The target is the DNA repair protein RadC from Alcaligenaceae, or possibly one domain of it. The site addressed by the binder, a nanobody (VHH), comprised a helix near the target's N terminus, a short strand and the adjoining loops. All structures and effects described here were computed, with each design assessed at its predicted interface, and none was measured.

Target sequence: MNRPAVVRDFCISLLSHEVVEKCLLLLVNTRHQLIHHEEASRGTLNQTAVYPREIAATALRHNAWGVILAHNHPSGLAQPSLADIQLTQQLRRGLALLDIRLVDHIIVAGATAISLAELGKL

Starting nanobody sequence: QVQLVETGGGLVQPGGSLRLSCTASGFTGDIIVLTWYRQAPGKQRELVAVILTENGYTNYTDSVRGRFTISRDNTKNMVYLQMNSLKPEDTAVYYCNVNLGDSWGQGTQVTVSS

Computed backbone of the complex, before any changes:
Amino acid sequence: MNRPAVVRDFCISLLSHEVVEKCLLLLVNTRHQLIHHEEASRGTLNQTAVYPREIAATALRHNAWGVILAHNHPSGLAQPSLADIQLTQQLRRGLALLDIRLVDHIIVAGATAISLAELGKL
Amino acid sequence: QVQLVETGGGLVQPGGSLRLSCTASGFTGDIIVLTWYRQAPGKQRELVAVILTENGYTNYTDSVRGRFTISRDNTKNMVYLQMNSLKPEDTAVYYCNVNLGDSWGQGTQVTVSS
């Protein structure tokens, strides 16, 4: 079992039943172990709902090496929107200034999930 | 170094029950997620059950929902999988996992056969 599949399975287990958009923040250490998770936002995922400054503050409080972002598409369509990709790249650049790695962004739609890292969209 | 030891597997008839156990050692930090996976011959490992330690949230893959129960002992680093109403389709090696890590034990074989 590779690590991306384990992360996707976990994200599905937490998000597959959600009827509204919900965004989770997963914090990992240098050994890629989960050290913390929390809800980052509810409602439409956009730049006004998720701020690099707040994610960085949370990551620093937990001494995290990296973060994984996950959110669901209640529509059931896992394909990332242009807005999802733009937000992801903005977050990656902002976090990188503080030496915090955006490891992946997982999108869950029903029982499926995709990884933006695997799609080359980070 | 994380070490995971799964026990409790065996041969059982359809409709029977088994209780799997997992002990975890050698990890650093708190355990916040415990999972059970299974791997049938020729297939990839699949998630069976998850439990979050903070609030006790659990979830299951659809094929086992209502038949399997994941639980943990808060005073020990142990996780359990109670498996009831077993079916031949449940035949697999079962593995536990801690904090979504990449360490795996040898697993415990469950065989359901008439």

Numbering is sequential along each chain and follows no antibody scheme. All mutations were in the binder, and each variant was built from and compared with the current lead, initially the starting design. In that design, binder V33, V50, L52 and L100 gathered around target F10 on the helix, while Y57 and N59 hydrogen-bonded to the backbone of target S13. Binder I32 lay along target L34, I35 and H36, and N99 made a backbone-to-backbone hydrogen bond with target L34.

The first variant combined I32→V in CDR1 with L52→G and N59→F in CDR2, and gave a predicted gain. The shorter V32 still touched target L34 and I35 but no longer H36, and G52 gave up the leucine's contact with target F10. F59 rested against target S13, replacing a hydrogen bond with packing. Elsewhere, framework Y37 gained a hydrogen bond and packing with target D9. No single mutation could be credited, and all three passed into the current lead.

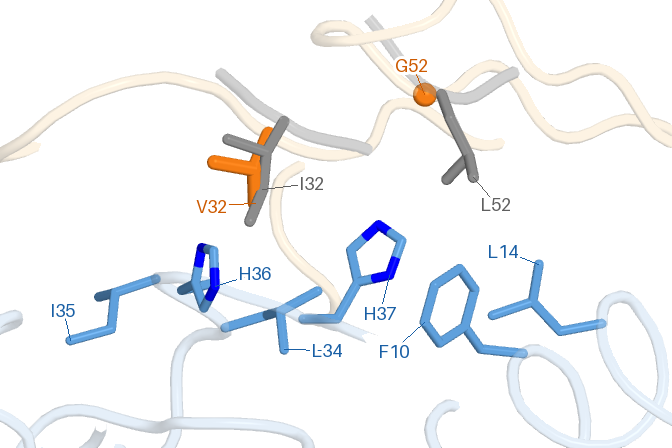
I32→V and L52→G near target F10, L34, I35 and H36, with old side chains gray, new ones orange and target residues blue. In every panel, a dashed line is a polar contact in that particular model; some don't hold up in repeat predictions, and the text doesn't count them.

V50→M in CDR2 produced a large predicted loss. The valine had packed against target F10, whereas the variant could not be placed on the target with confidence. A long, flexible methionine may not fit the space that a compact valine filled beside the ring.

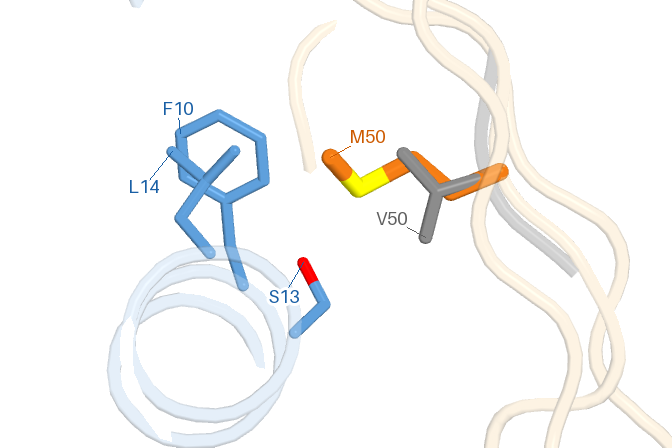
V50→M, overlaid on the current lead's pose, with target F10, S13 and L14.

Pairing F59→T with L100→M in CDR3 was computed to be strongly unfavorable, and no reliable binding geometry emerged. F59 had covered target S13, and L100 had nestled among target V6, V7, F10 and L34. Either the loss of the ring or the reshaping of this hydrophobic contact could have been responsible.

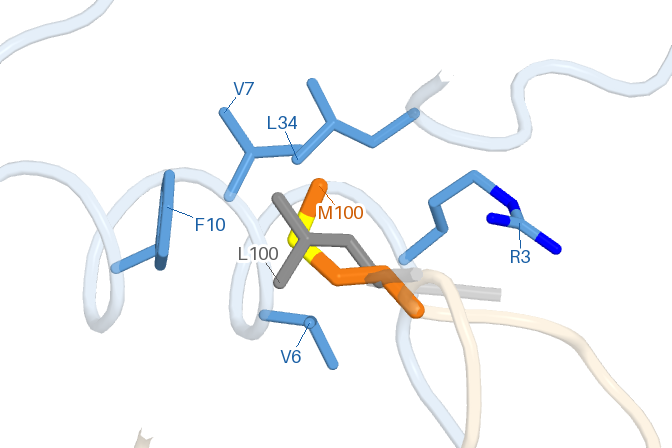
L100→M with target V6, V7, F10 and L34.

Two CDR1 mutations, G29→P and L34→M, made a better predicted binder. P29 packed against target Q33, where glycine had made no lasting contact, and proline may also have stiffened the loop. Binder residue 34 had no consistent target contact as either leucine or methionine. Their contributions were not separated, and both joined the current lead.

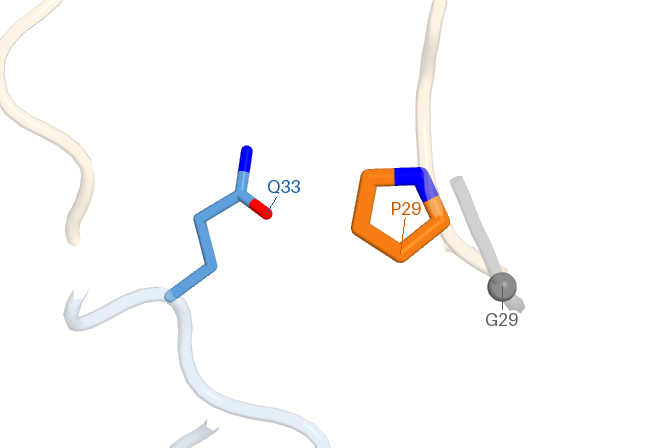
G29→P beside target Q33.

With F27→Y in CDR1, F59→V and N97→R in CDR3, the nanobody was much less likely to bind, by the model. F27 had made no regular contact, F59 had lain against target S13, and N97 had only grazed target V6. The variant's placement was uncertain. Shrinking residue 59 or adding a long cation near the hydrophobic helix face were both plausible causes.

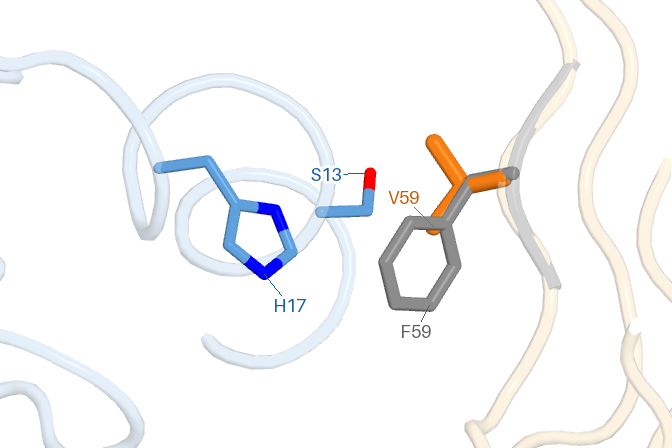
F59→V, overlaid on the current lead's pose, with target S13 and H17.

The combination of E54→D and Y57→R in CDR2 with L100→R gave a predicted loss. The binder docked differently. D54, whose predecessor had just brushed target H36, formed a salt bridge with target K121. R57 left target S13 and L14 for the backbone of E118 and the side chain of L119. R100 abandoned the hydrophobic cluster around target F10, pairing with target E21 and contacting H73 and S81. These new polar contacts apparently did not repay the loss of the original ones.

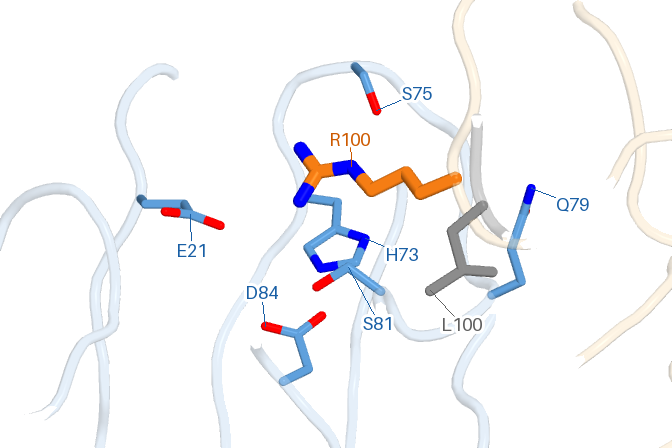
L100→R with target E21, H73 and S81, the earlier binder being overlaid on the variant's pose.

Y57→K on its own yielded a far poorer predicted binder. The tyrosine had hydrogen-bonded to target S13 and to the backbones of S13 and L14, while packing on L14. With lysine, the model settled on no dependable arrangement. A flexible, charged chain probably could not replace a flat ring and hydroxyl at the end of the helix.

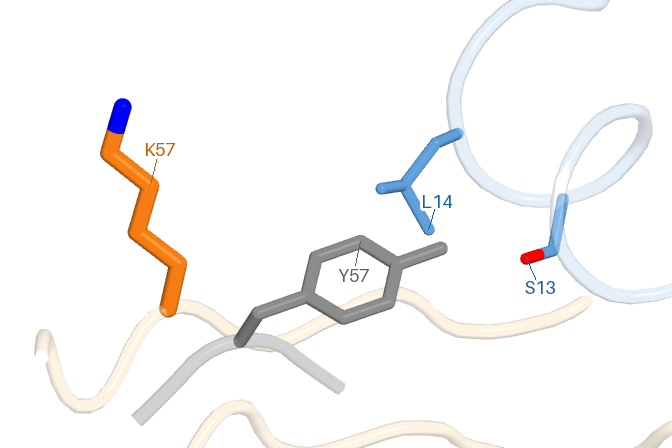
Y57→K beside target S13 and L14.

V32→Y together with G101→R in CDR3 was computed to be highly unfavorable, leaving the docking unresolved. V32 had fitted against target L34 and I35, and G101 had lain at the edge of target R3. Tyrosine may have crowded the strand, or the new arginine may have been repelled by R3.

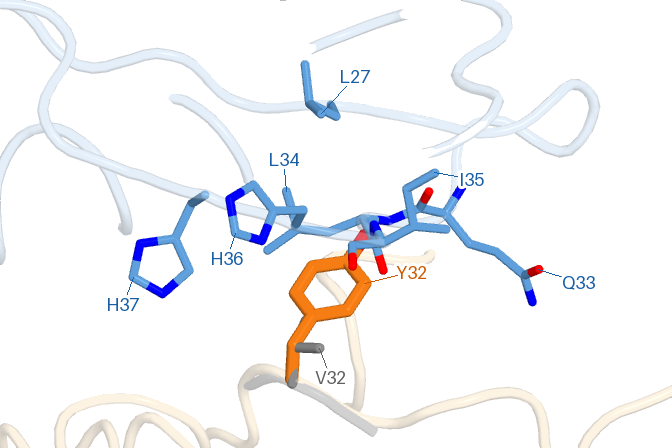
V32→Y, overlaid on the current lead's pose, with target L34, I35 and H36.

A variant carrying F27→D, V32→R and Y57→D was less likely to bind, by the model. D27 formed a new salt bridge with target R31. R32 packed on target I35 and hydrogen-bonded to its backbone, but lost the valine's contact with L34. D57 kept none of the tyrosine's contacts with target S13 and L14. The lost interactions seemed to outweigh the added polar ones.

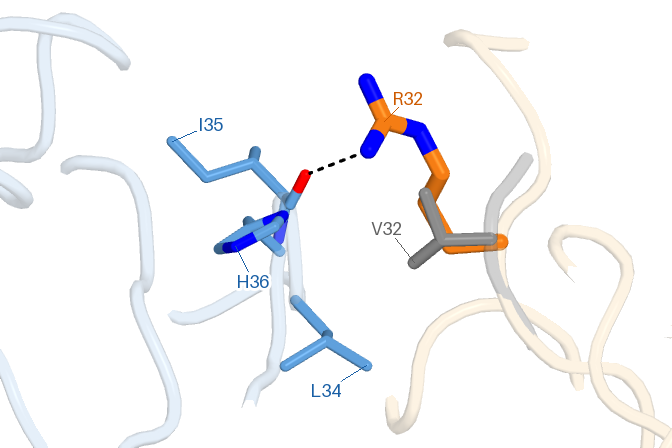
V32→R with target L34, I35 and H36.

Combining V32→I with G101→E led to a large predicted loss. I32 regained contact with target H36, E101 formed a salt bridge with target R3 and a hydrogen bond with Q33, and binder D102 touched target N2. However, binder N99 lost both its backbone hydrogen bond and its packing with target L34. That pairing had coexisted with I32 in the starting design, so E101 may have displaced CDR3, although it was not tested alone.

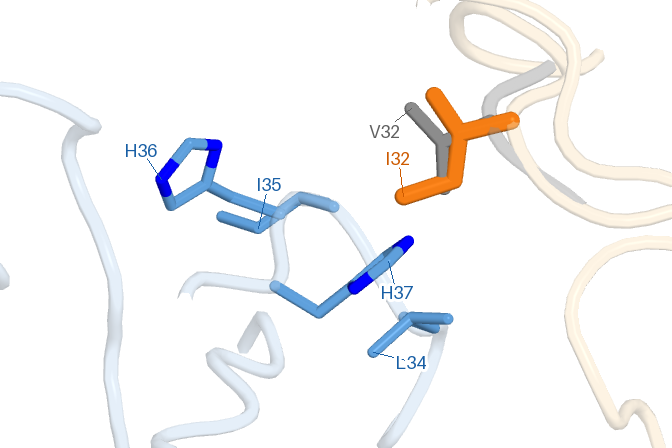
V32→I with target L34, I35 and H36.

P29→Q and D102→Y in CDR3 together made a much poorer predicted binder, for which no trustworthy complex was obtained. P29 had packed on target Q33, and D102 had marginally contacted target R3. The variant gave up both a rigid loop residue and a negative charge near that arginine, and either might have mattered.

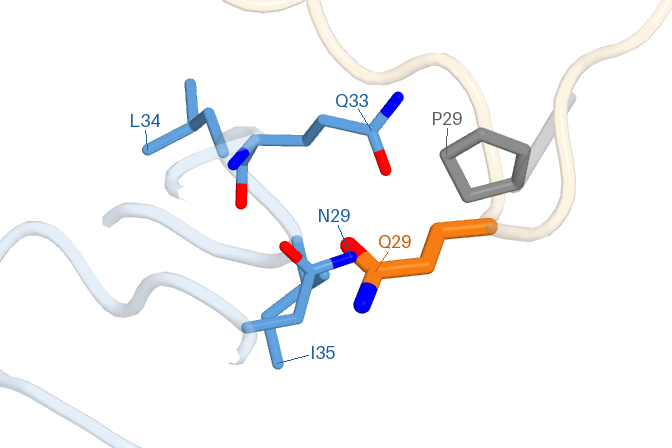
P29→Q, overlaid on the current lead's pose, with target N29, Q33 and I35.

The CDR2 pair E54→Q and Y57→S was computed to be unfavorable. Q54 gained a hydrogen bond to the backbone of target H37, where glutamate had only skimmed H36. S57, however, made no persistent contact. Serine retained a hydroxyl but presumably lacked the reach and surface with which tyrosine engaged target S13 and L14.

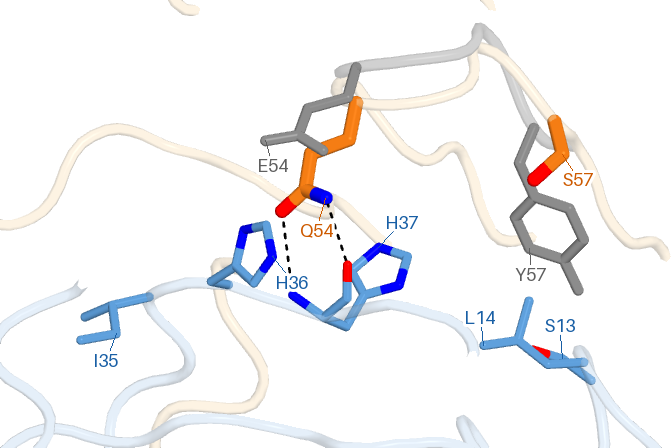
Y57→S and E54→Q with target S13, L14, H36 and H37.

Introducing F27→Y, P29→D and N97→T brought a large predicted loss, and the binder's position became ill-defined. Of the original residues, only P29 had made a substantial contact, with target Q33. Its removal was one possible cause, but residues 27 and 97 might also have supported the loops, and the contacts did not decide the matter.

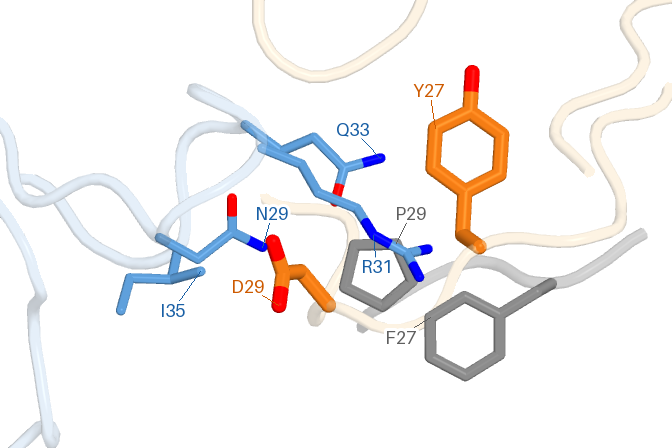
P29→D and F27→Y, overlaid on the current lead's pose, with target N29, R31 and Q33.

The single CDR3 mutation N99→T left the nanobody far less likely to bind, by the model. N99 had packed on target L34 and hydrogen-bonded to its backbone through both main chain and side chain. The variant had no credible docked position. Threonine, shorter and branched next to the backbone, may have lost the side-chain bond and distorted the main-chain pairing.

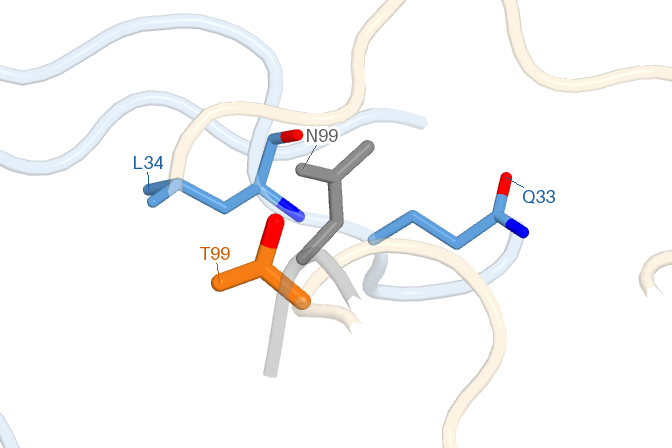
N99→T, overlaid on the current lead's pose, with target Q33 and L34.

G52→T, also made alone, was computed to be favorable. Glycine had made no stable contact, whereas threonine packed against both target F10 and H37. Its small, partly polar side chain appeared to suit the gap between a nonpolar ring and a polar one. This variant became the current lead.

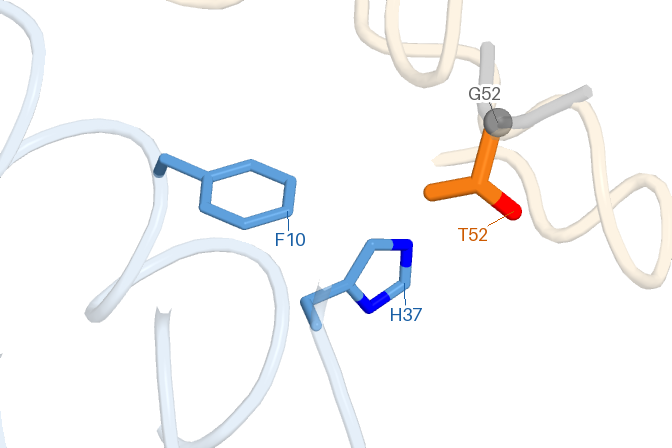
G52→T with target F10 and H37.

T52→L with E54→D gave a much poorer predicted binder, whose orientation remained in doubt. T52 had bridged target F10 and H37, while E54 had only lightly touched H37. Leucine may have been too bulky here, but it had packed on F10 in the starting design, so D54 or the changed surroundings could also have been responsible.

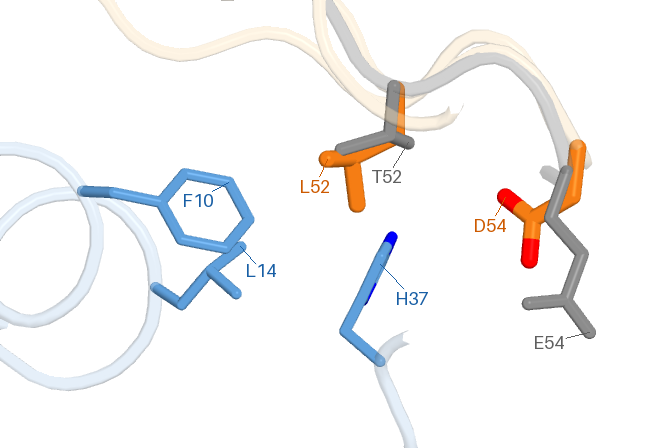
T52→L and E54→D, overlaid on the current lead's pose, with target F10, L14 and H37.

V33→I in CDR1 and D102→E, each adding one carbon, together caused a large predicted loss. V33 had packed against target F10 and L34, and in the current lead D102 formed a salt bridge with target R3. No convincing complex was modelled, suggesting that at least one position had little tolerance for a longer side chain.

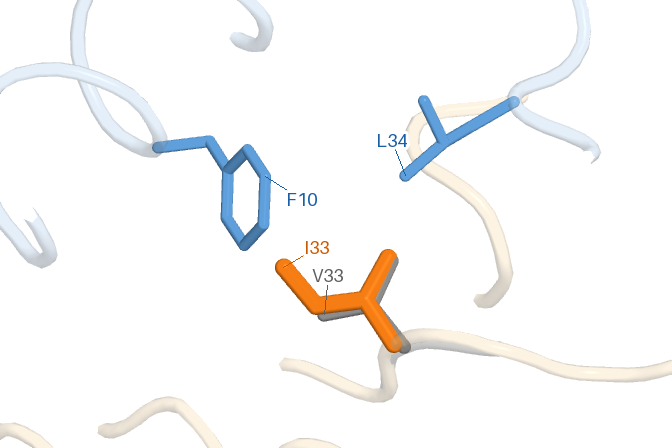
V33→I, overlaid on the current lead's pose, with target F10 and L34.

Y57→K combined with F59→N was computed to be strongly unfavorable. K57 lost the tyrosine's hold on target S13 and L14 and lay near the like-charged target K22. N59 hydrogen-bonded to the backbone of target S13, as it had at the start. Binder L100 gained a backbone hydrogen bond with target R3, but T52 lost contact with target F10. Charge repulsion and lost packing probably outweighed the new bonds.

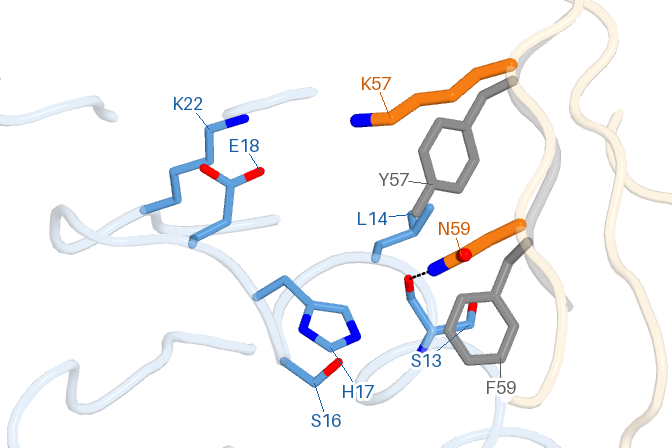
Y57→K and F59→N with target S13, L14 and K22.

The best design overall was the G52→T variant, which differed from the start by G29→P, I32→V, L34→M, L52→T and N59→F. It was a far better predicted binder than the starting design, with a confidently modelled interface.

Final nanobody sequence: QVQLVETGGGLVQPGGSLRLSCTASGFTPDIVVMTWYRQAPGKQRELVAVITTENGYTFYTDSVRGRFTISRDNTKNMVYLQMNSLKPEDTAVYYCNVNLGDSWGQGTQVTVSS

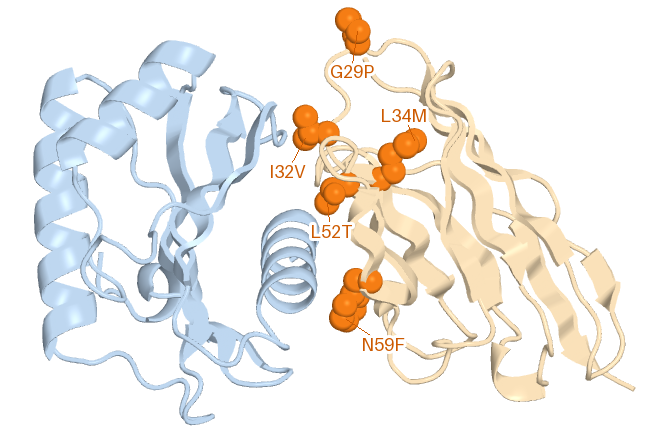
The final complex, with the target pale blue, the binder pale orange and side chains differing from the start as orange spheres.

For this target, the predictions favored compact, largely hydrophobic side chains around target F10 and L34, supplied by binder V32, V33, V50, T52 and L100. At target S13 and L14 they favored aromatic residues, with tyrosine at binder position 57 and, on less direct evidence, phenylalanine at 59. Asparagine at 99 was preferred to threonine for pairing with the target L34 backbone. Around this core, the final design placed Y37 and L47 on target D9, W104 on target V6, and D102 opposite target R3, and it kept the proline at 29.

The predictions disfavored methionine at binder position 50, every tested replacement of Y57, and changes that broke the N99 backbone pairing. Variants with longer side chains at 33 and 102, or a charge at 100 or 101, also fared poorly, although those mutations were never isolated. New salt bridges did not rescue any variant that gave up established packing or backbone hydrogen bonds.